# Mutating a minibinder against a Poales dirigent protein

Target, a dirigent protein from Poales: MTNPPYSKFGALRNPPQEKELFFHLYLHHAHSGADQNQFEILASKRPNILGTTLVNDWLIYDKRGQGAKVVARAQGLHIQSGMKAKNWRSSFSIVFEDANARFKGSSLEVMGPHIRFGQWAIVGGTGEFTLARGIIHKTEVERLRDKNIIELKIHAFYTPMRAEAVSAGQWTLGP

Starting binder: MKKLSEQSLENLMDALELDEEKAREFWAQAKEELPDNPSNDEVNDFVDGLEGKLPVNPMWEDILFIAAALRRG

Backbone model:
């Protein structure tokens, strides 16, 4: 019995060690105005606006107030998915862009209800955050006419796997 | 002029976390103060004017849901 030539299987030689992260960040949900960062791309005519879809590119800052800098973007979609009641289902990547962070370009993959308070689930990640899982706790901390600021308390576990050049027919797992 | 359907009533109750009596009051006030086919921004401004009188501050996405109910009747 042989594996297909496009595949390699094996037991883990050294199981990778899981790491833990905590982020305390601020998401700018700018639904209108000059800094708008979400847009309705489909306005459903179905009952309960079922299927109405918004695209988001929400800016995520390292702190509130003066001197705050963008460290990530939450890029994806949210869709009204409830036939009987509202249920804004979110699916997006938090892509880090802080040039001074080792995890620049890494992502956390997020799903869950788009609600003012509550949780989003971390269901994956890329780069530094490979195999991520965890929780984002959301709290609206500021309401302005054209946007809301949402405090994000992120707690996740991940197993970083280094990217490296693949020699012919070989893969590696890493920290 | 439009009558409030059961579905739109339920949508208002859901988005605003109101019981039926309060949702009907919201509807009546909206019909008095808003145009017949209000924009999302007009509904958002109307709801902002009710700050402190509602059990929740709706998100923009909830405003879209509310506005659709108000336009439909």
């Amino acid at each position: 019995m042989t594996n297909p030539p496009y595949s390699k299987f094996g037991a883990l030689r050294n199981p990778p060690q899981e790491k833990e992260l905590f982020f305390h960040l601020y998401l700018h949900h700018a639904h209108s105005g000059a800094d708008q960062n979400q847009f309705e791309i489909l306005a459903s005519k179905r009952p309960n606006i079922l299927g109405t879809t918004l695209v988001n590119d929400w800016l995520i800052y390292d702190k509130r107030g003066q001197g705050a800098k963008v460290v990530a973007r939450a890029q994806g979609l949210h869709i009204q998915s409830g036939m009987k009641a509202k249920n804004w289902r979110s699916s997006f990547s938090i892509v880090f862009e802080d040039a001074n962070a080792r995890f620049k370009g890494s992502s956390l993959e997020v799903m869950g209800p788009h609600i003012r308070f509550g949780q989003w689930a971390i269901v994956g990640g890329t780069g530094e955050f490979t195999l991520a899982r965890g929780i984002i706790h959301k709290t609206e901390v500021e309401r302005l006419r054209d946007k809301n600021i949402i405090e994000l308390k992120i707690h996740a576990f991940y197993t970083p796997m280094r990217a490296e050049a693949v020699s012919a027919g070989q893969w590696t797992l890493g920290p | 002029m439009k009558k409030l359907s059961e579905q739109s009533l339920e949508n208002l109750m859901d988005a605003l976390e109101l019981d039926e009596e309060k949702a009907r009051e919201f509807w009546a006030q909206a019909k008095e103060e808003l145009p017949d086919n209000p924009s999302n921004d007009e509904v958002n401004d109307f709801v902002d004017g009710l700050e402190g009188k509602l059990p929740v501050n709706p998100m923009w996405e909830d405003i879209l849901f509310i506005a659709a109910a108000l336009r439909r009747g």

All structures and binding effects here, however plausible, are computed predictions rather than measurements.

## Mutant 1: E61D

Problem: Binder Glu61, in helix 4, hydrogen-bonds to target His29, Gln38, His78 and His114 and packs against His78, Trp88 and His114. What's the verdict on E61D?

Solution: Unfavourable, with weaker binding predicted, so the starting design remains the running best. Asp61 loses the His29 bond and the histidine packing, although binder Asp62 gains a hydrogen bond to target Trp88. The charge is unchanged, so the shorter reach is probably responsible.

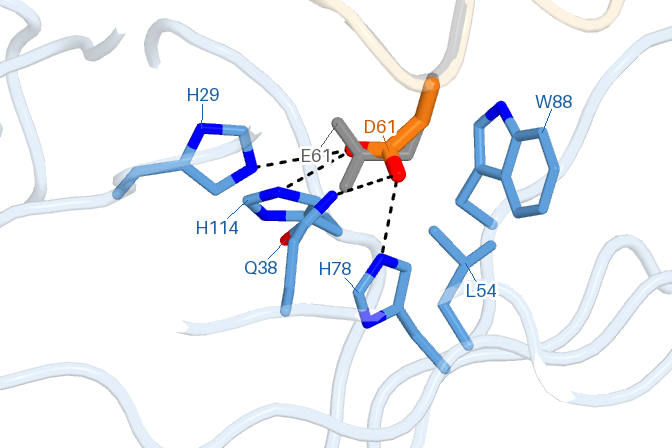
E61D near target His29, Gln38, His78 and His114, with the old side chain gray, the new one orange and target residues blue. The close-ups each come from a single predicted structure, whose polar contacts are dashed; the discussion ignores those that don't recur across predictions.

## Mutant 2: D62R and R72D

Problem: In binder helix 4, Asp62 packs against target Lys86 and forms a salt bridge with it, while Arg72 grazes target Lys45, Arg46 and Pro47. Would swapping in D62R and R72D be an upgrade?

Solution: No, a predicted downgrade. Arg62 puts a positive charge beside Lys86, and Asp72 makes no lasting contact. Trading attraction for repulsion is a likely cause, though this mutant cannot separate the mutations.

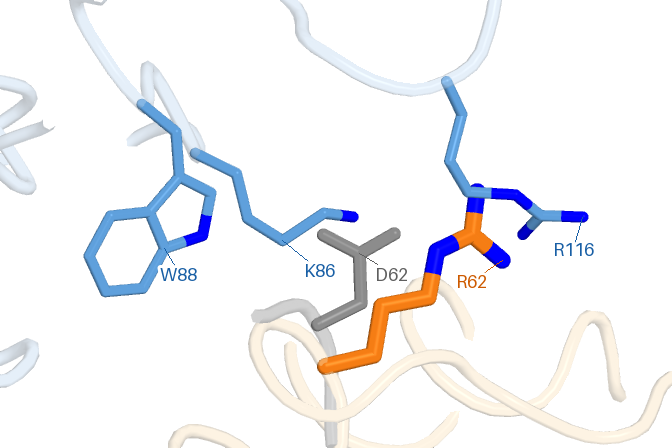
D62R beside target Lys86, Trp88 and Arg116.

## Mutant 3: E61R

Problem: Binder Glu61 hydrogen-bonds to target Gln38 and the surrounding histidines. Explain what E61R does to binding.

Solution: It severely impairs predicted binding, and no reliable bound arrangement emerges. Arginine is longer, positive and a hydrogen-bond donor, so it probably cannot fill the role of a carboxylate here.

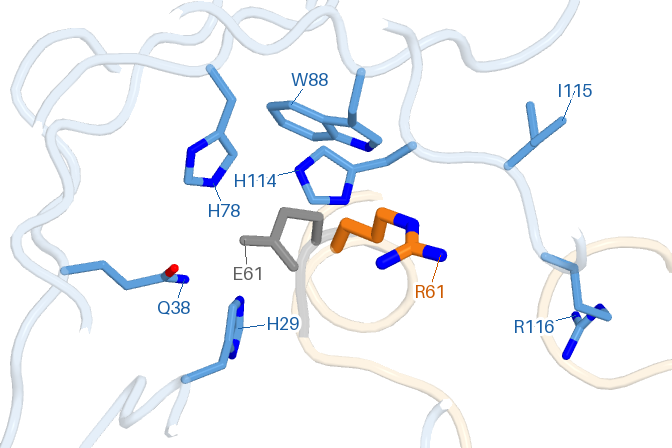
E61R with target His29, Gln38, His78, Trp88 and His114.

## Mutant 4: W60H

Problem: Binder Trp60, in helix 4, rests against target His31. Is W60H worth making?

Solution: Probably not; binding is predicted to fall. His60 still packs against His31 and even hydrogen-bonds to it. That bond apparently does not make up for tryptophan's broader, more hydrophobic surface.

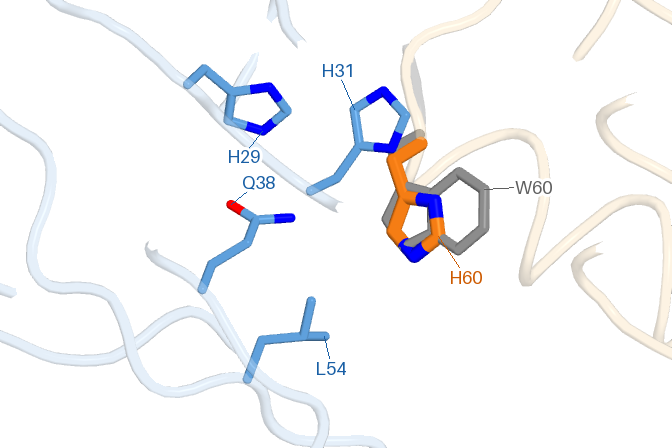
W60H beside target His29, His31, Gln38 and Leu54.

## Mutant 5: E61G

Problem: Binder Glu61 reaches target His29, Gln38, His78, Trp88 and His114. Could E61G give a tighter hold?

Solution: No, a looser hold is predicted. Gly61 makes only a backbone hydrogen bond to Trp88. Binder Asn44 gains a bond to the backbone of target Arg145, while binder Met59 stops packing against target Arg116. Losing the glutamate's bonds probably dominates, and glycine may also loosen the helix.

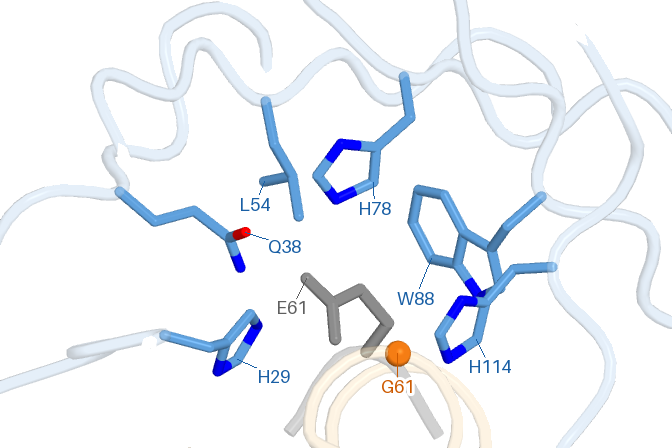
E61G amid target His29, Gln38, His78, Trp88 and His114.

## Mutant 6: Q7V and W60V

Problem: Binder Gln7, in helix 1, only brushes target Asn48, while Trp60 packs against target His31. What's the verdict on Q7V with W60V?

Solution: Very unfavourable, with far weaker predicted binding and no trustworthy placement on the target. Losing the large ring at position 60 would fit the W60H result, but Q7V may contribute too.

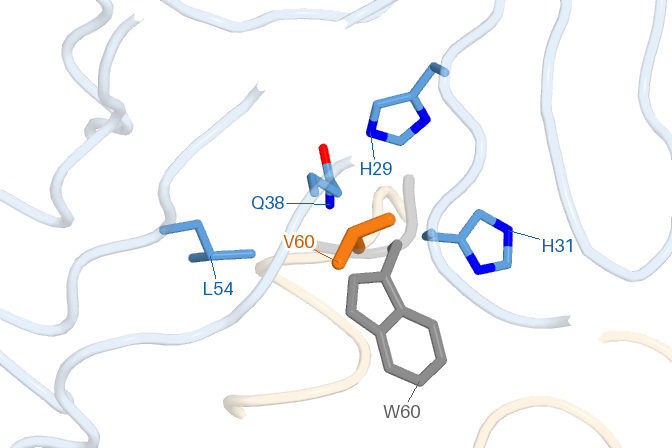
W60V, overlaid on the earlier design's pose, near target His29, His31, Gln38 and Leu54.

## Mutant 7: W60E and E61A

Problem: Binder Trp60 lies against target His31, and Glu61 bonds to the histidine cluster and Gln38. Suppose someone swaps in W60E and E61A. Is that an upgrade?

Solution: No, it is computed to be a downgrade. Glu60 packs against His31 and hydrogen-bonds to Gln38, while Ala61 merely touches target Trp88. Despite new contacts elsewhere, including a bond from binder Asn40 to target Glu40, an acid one position earlier does not recover the histidine bonds. Either mutation may contribute to the loss.

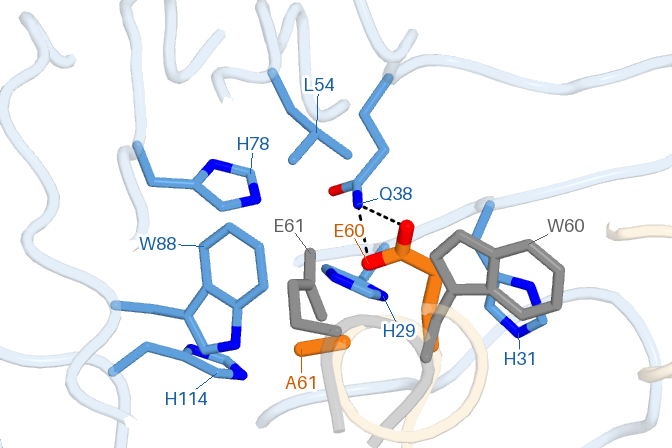
W60E and E61A near target His29, His31, Gln38, His78 and Trp88.

## Mutant 8: F65I

Problem: Binder Phe65, in helix 4, packs against target Asn48, Ile49, Gln80 and Lys86. Explain what F65I does to binding.

Solution: It greatly enhances predicted binding, and this mutant becomes the running best. Ile65 keeps the Ile49, Gln80 and Lys86 contacts and trades Asn48 for Trp88. Binder Met59 now also packs against Trp88, binder Gln7 meets target Pro47, and binder Asn11 packs against Asn48 instead of hydrogen-bonding to it. A compact, branched side chain may let the surfaces settle together better than a flat ring does.

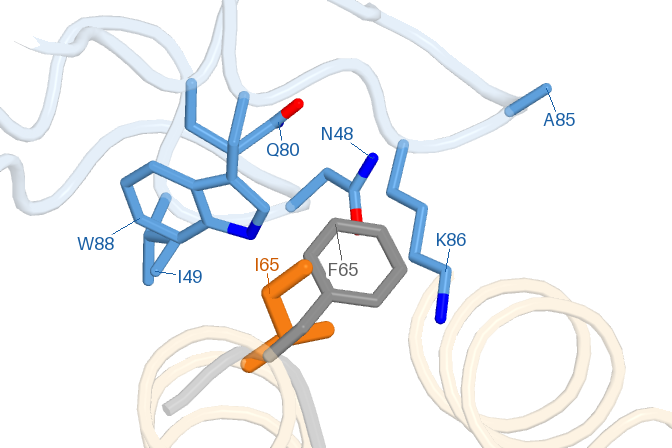
F65I among target Asn48, Ile49, Gln80, Lys86 and Trp88.

## Mutant 9: N11S and K31Q

Problem: With Ile65 in place, binder Asn11 in helix 1 packs against target Asn48, and binder Lys31 in helix 2 has no persistent target contact. Are N11S and K31Q worth making?

Solution: Probably, yes. A gain in binding is predicted, and both join F65I in the running best. Ser11 hydrogen-bonds to Asn48, Gln31 stays clear of the target, and binder Glu61 gains packing against target His114. The serine's bond is a plausible explanation, but neither mutation is tested alone.

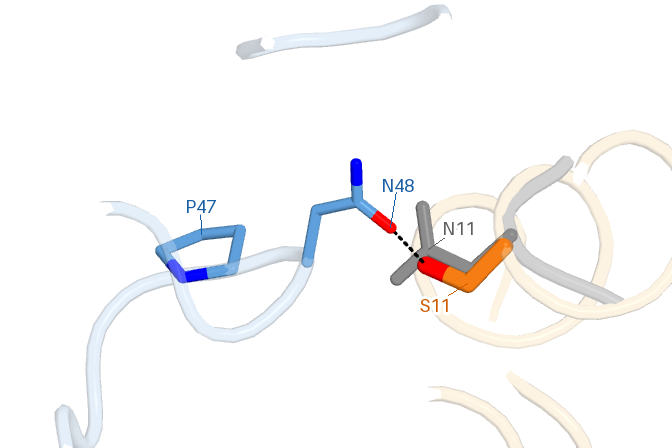
N11S beside target Pro47 and Asn48.

## Mutant 10: R72D

Problem: In the running best, binder Arg72, near the end of helix 4, hydrogen-bonds to the backbone of target Lys45. Could R72D tighten the hold?

Solution: No, the predicted hold stays similar, and Arg72 is retained. Asp72 has no stable contact, so the bond seems dispensable. This also points to D62R as the problem in mutant 2, although the background differs.

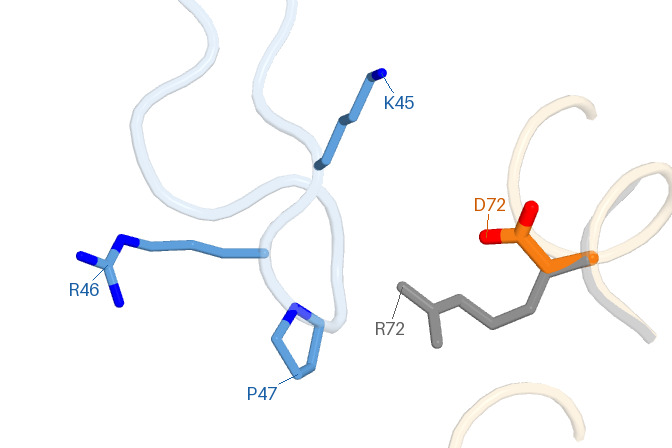
R72D near target Lys45, Arg46 and Pro47.

## Mutant 11: W60K and E61Y

Problem: Binder Trp60 packs against target His31, and Glu61 bonds to target His29, Gln38, His78 and His114. What's the verdict on W60K with E61Y?

Solution: Strongly unfavourable, with much weaker binding expected. Tyr61 packs widely and bonds to Gln38 and His78, but not to His29 or His114. Lys60 still touches His31 but brings positive charge near target Arg143, with which binder Asn57 loses its hydrogen bond and packing. Repulsion and the missing carboxylate may both matter.

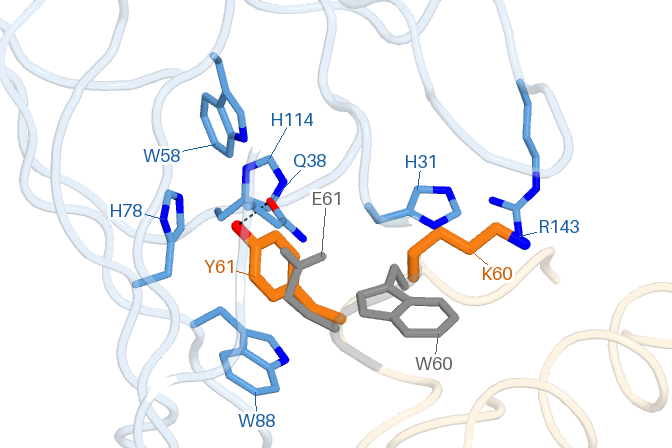
W60K and E61Y with target His31, Gln38, His78, Trp88, His114 and Arg143.

## Mutant 12: D41S

Problem: Binder Asp41, in helix 3, makes only glancing contact with target Ser32. Would swapping in D41S be an upgrade?

Solution: No, the prediction is more of a wash, and Asp41 stays. Ser41 does not consistently reach the target, suggesting that this peripheral position contributes little.

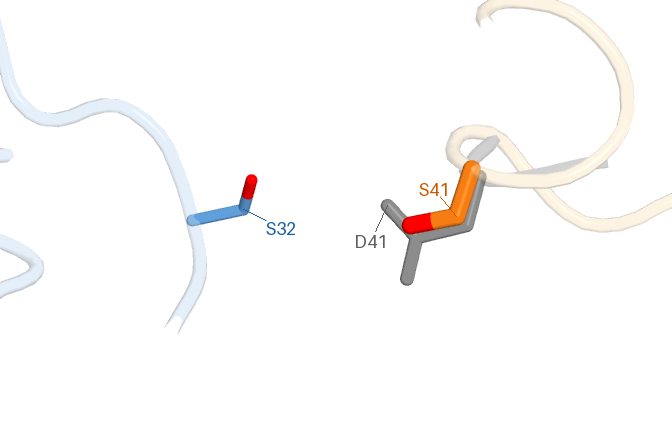
D41S near target Ser32.

## Mutant 13: E61S

Problem: In the running best, binder Glu61 still bonds to target Gln38 and the histidine cluster and packs against Trp88. Explain what E61S does to binding.

Solution: It sharply impairs modelled binding. Ser61 keeps only the Trp88 packing. Binder Met59 also loses its packing against Trp88, Asp62 its bond to Trp88, and Ile65 its contact with target Gln80. Serine is probably too short to bridge the site, and its neighbours seem to depend on that anchor.

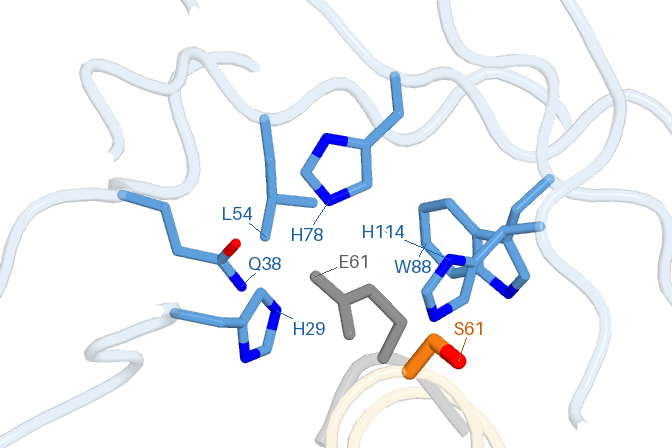
E61S amid target His29, Gln38, His78, Trp88 and His114.

## Mutant 14: E61V and D62E

Problem: Next to Glu61 and its histidine bonds, binder Asp62 forms a salt bridge with target Lys86 and a hydrogen bond with Trp88. Are E61V and D62E worth making?

Solution: Probably not; binding is predicted to fall steeply, leaving no dependable bound structure. Valine's side chain cannot hydrogen-bond, so the result fits the other losses at position 61. The effect of lengthening Asp62 remains unresolved.

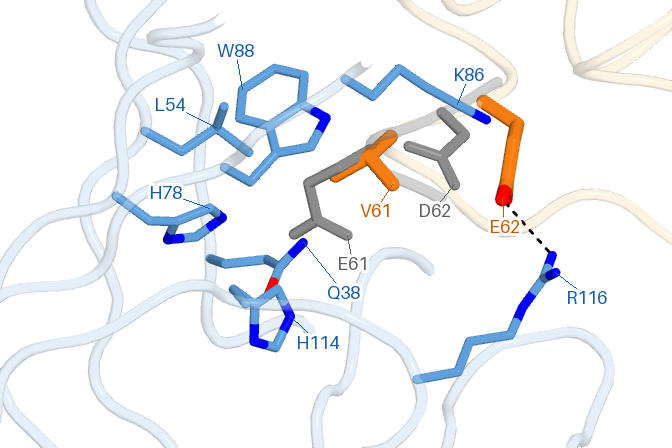
E61V and D62E near target Gln38, His78, Lys86, Trp88 and His114.

## Mutant 15: R72F

Problem: Binder Arg72 bonds to the backbone of target Lys45. Could R72F give a tighter hold?

Solution: No, a similar hold is expected, and the running best stands. Phe72 finds no lasting partner, though binder Met59 gains packing against target Ile115. As with R72D, this position appears tolerant.

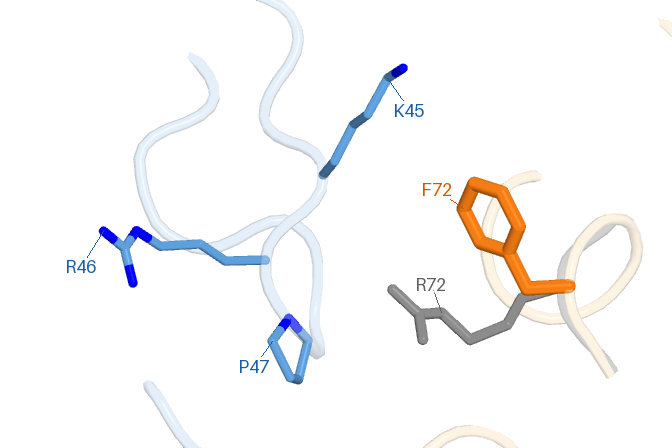
R72F near target Lys45, Arg46 and Pro47.

## What this target wants from a binder

The overall best is mutant 9, which carries F65I, N11S and K31Q. It has a confidently modelled interface and is predicted to bind far better than the starting design.

Final binder: MKKLSEQSLESLMDALELDEEKAREFWAQAQEELPDNPSNDEVNDFVDGLEGKLPVNPMWEDILIIAAALRRG

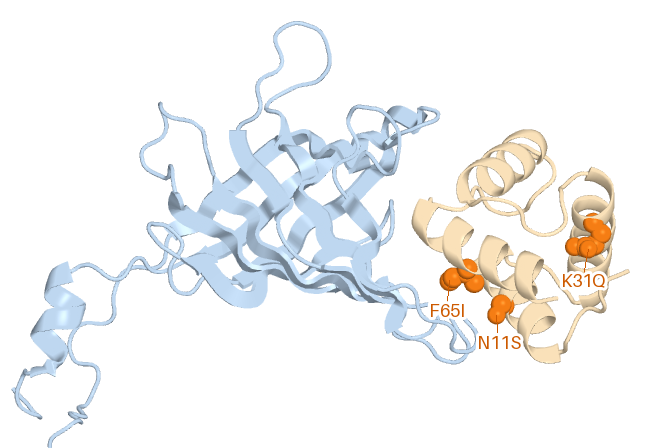
The final complex, with the target pale blue, the binder pale orange and side chains that differ from the start as orange spheres.

The predictions favour an interface centred on binder helix 4. Position 61 needs glutamate, apparently for both its reach and its carboxylate, to engage target His29, Gln38, His78 and His114. Position 60 does best with tryptophan against target His31, and position 62 with aspartate beside target Lys86 and Trp88. At position 65, isoleucine is much preferred to phenylalanine against target Ile49, Gln80, Lys86 and Trp88.

Around this core, binder Ser11 bonds to target Asn48, though its benefit is seen only together with K31Q. Other modelled contacts are never varied: binder Asp14 with target Ala85 and Lys86, Asp45 with Arg145, Asn57 and Pro58 with Arg143, Met59 with Trp88 and His114, and Leu64 with Leu54. Binder positions 41 and 72 tolerate the replacements tried, without predicted gain.

The predictions argue against replacing Glu61 or shrinking Trp60 and, more tentatively, against placing positive charge near target Lys86 or Arg143.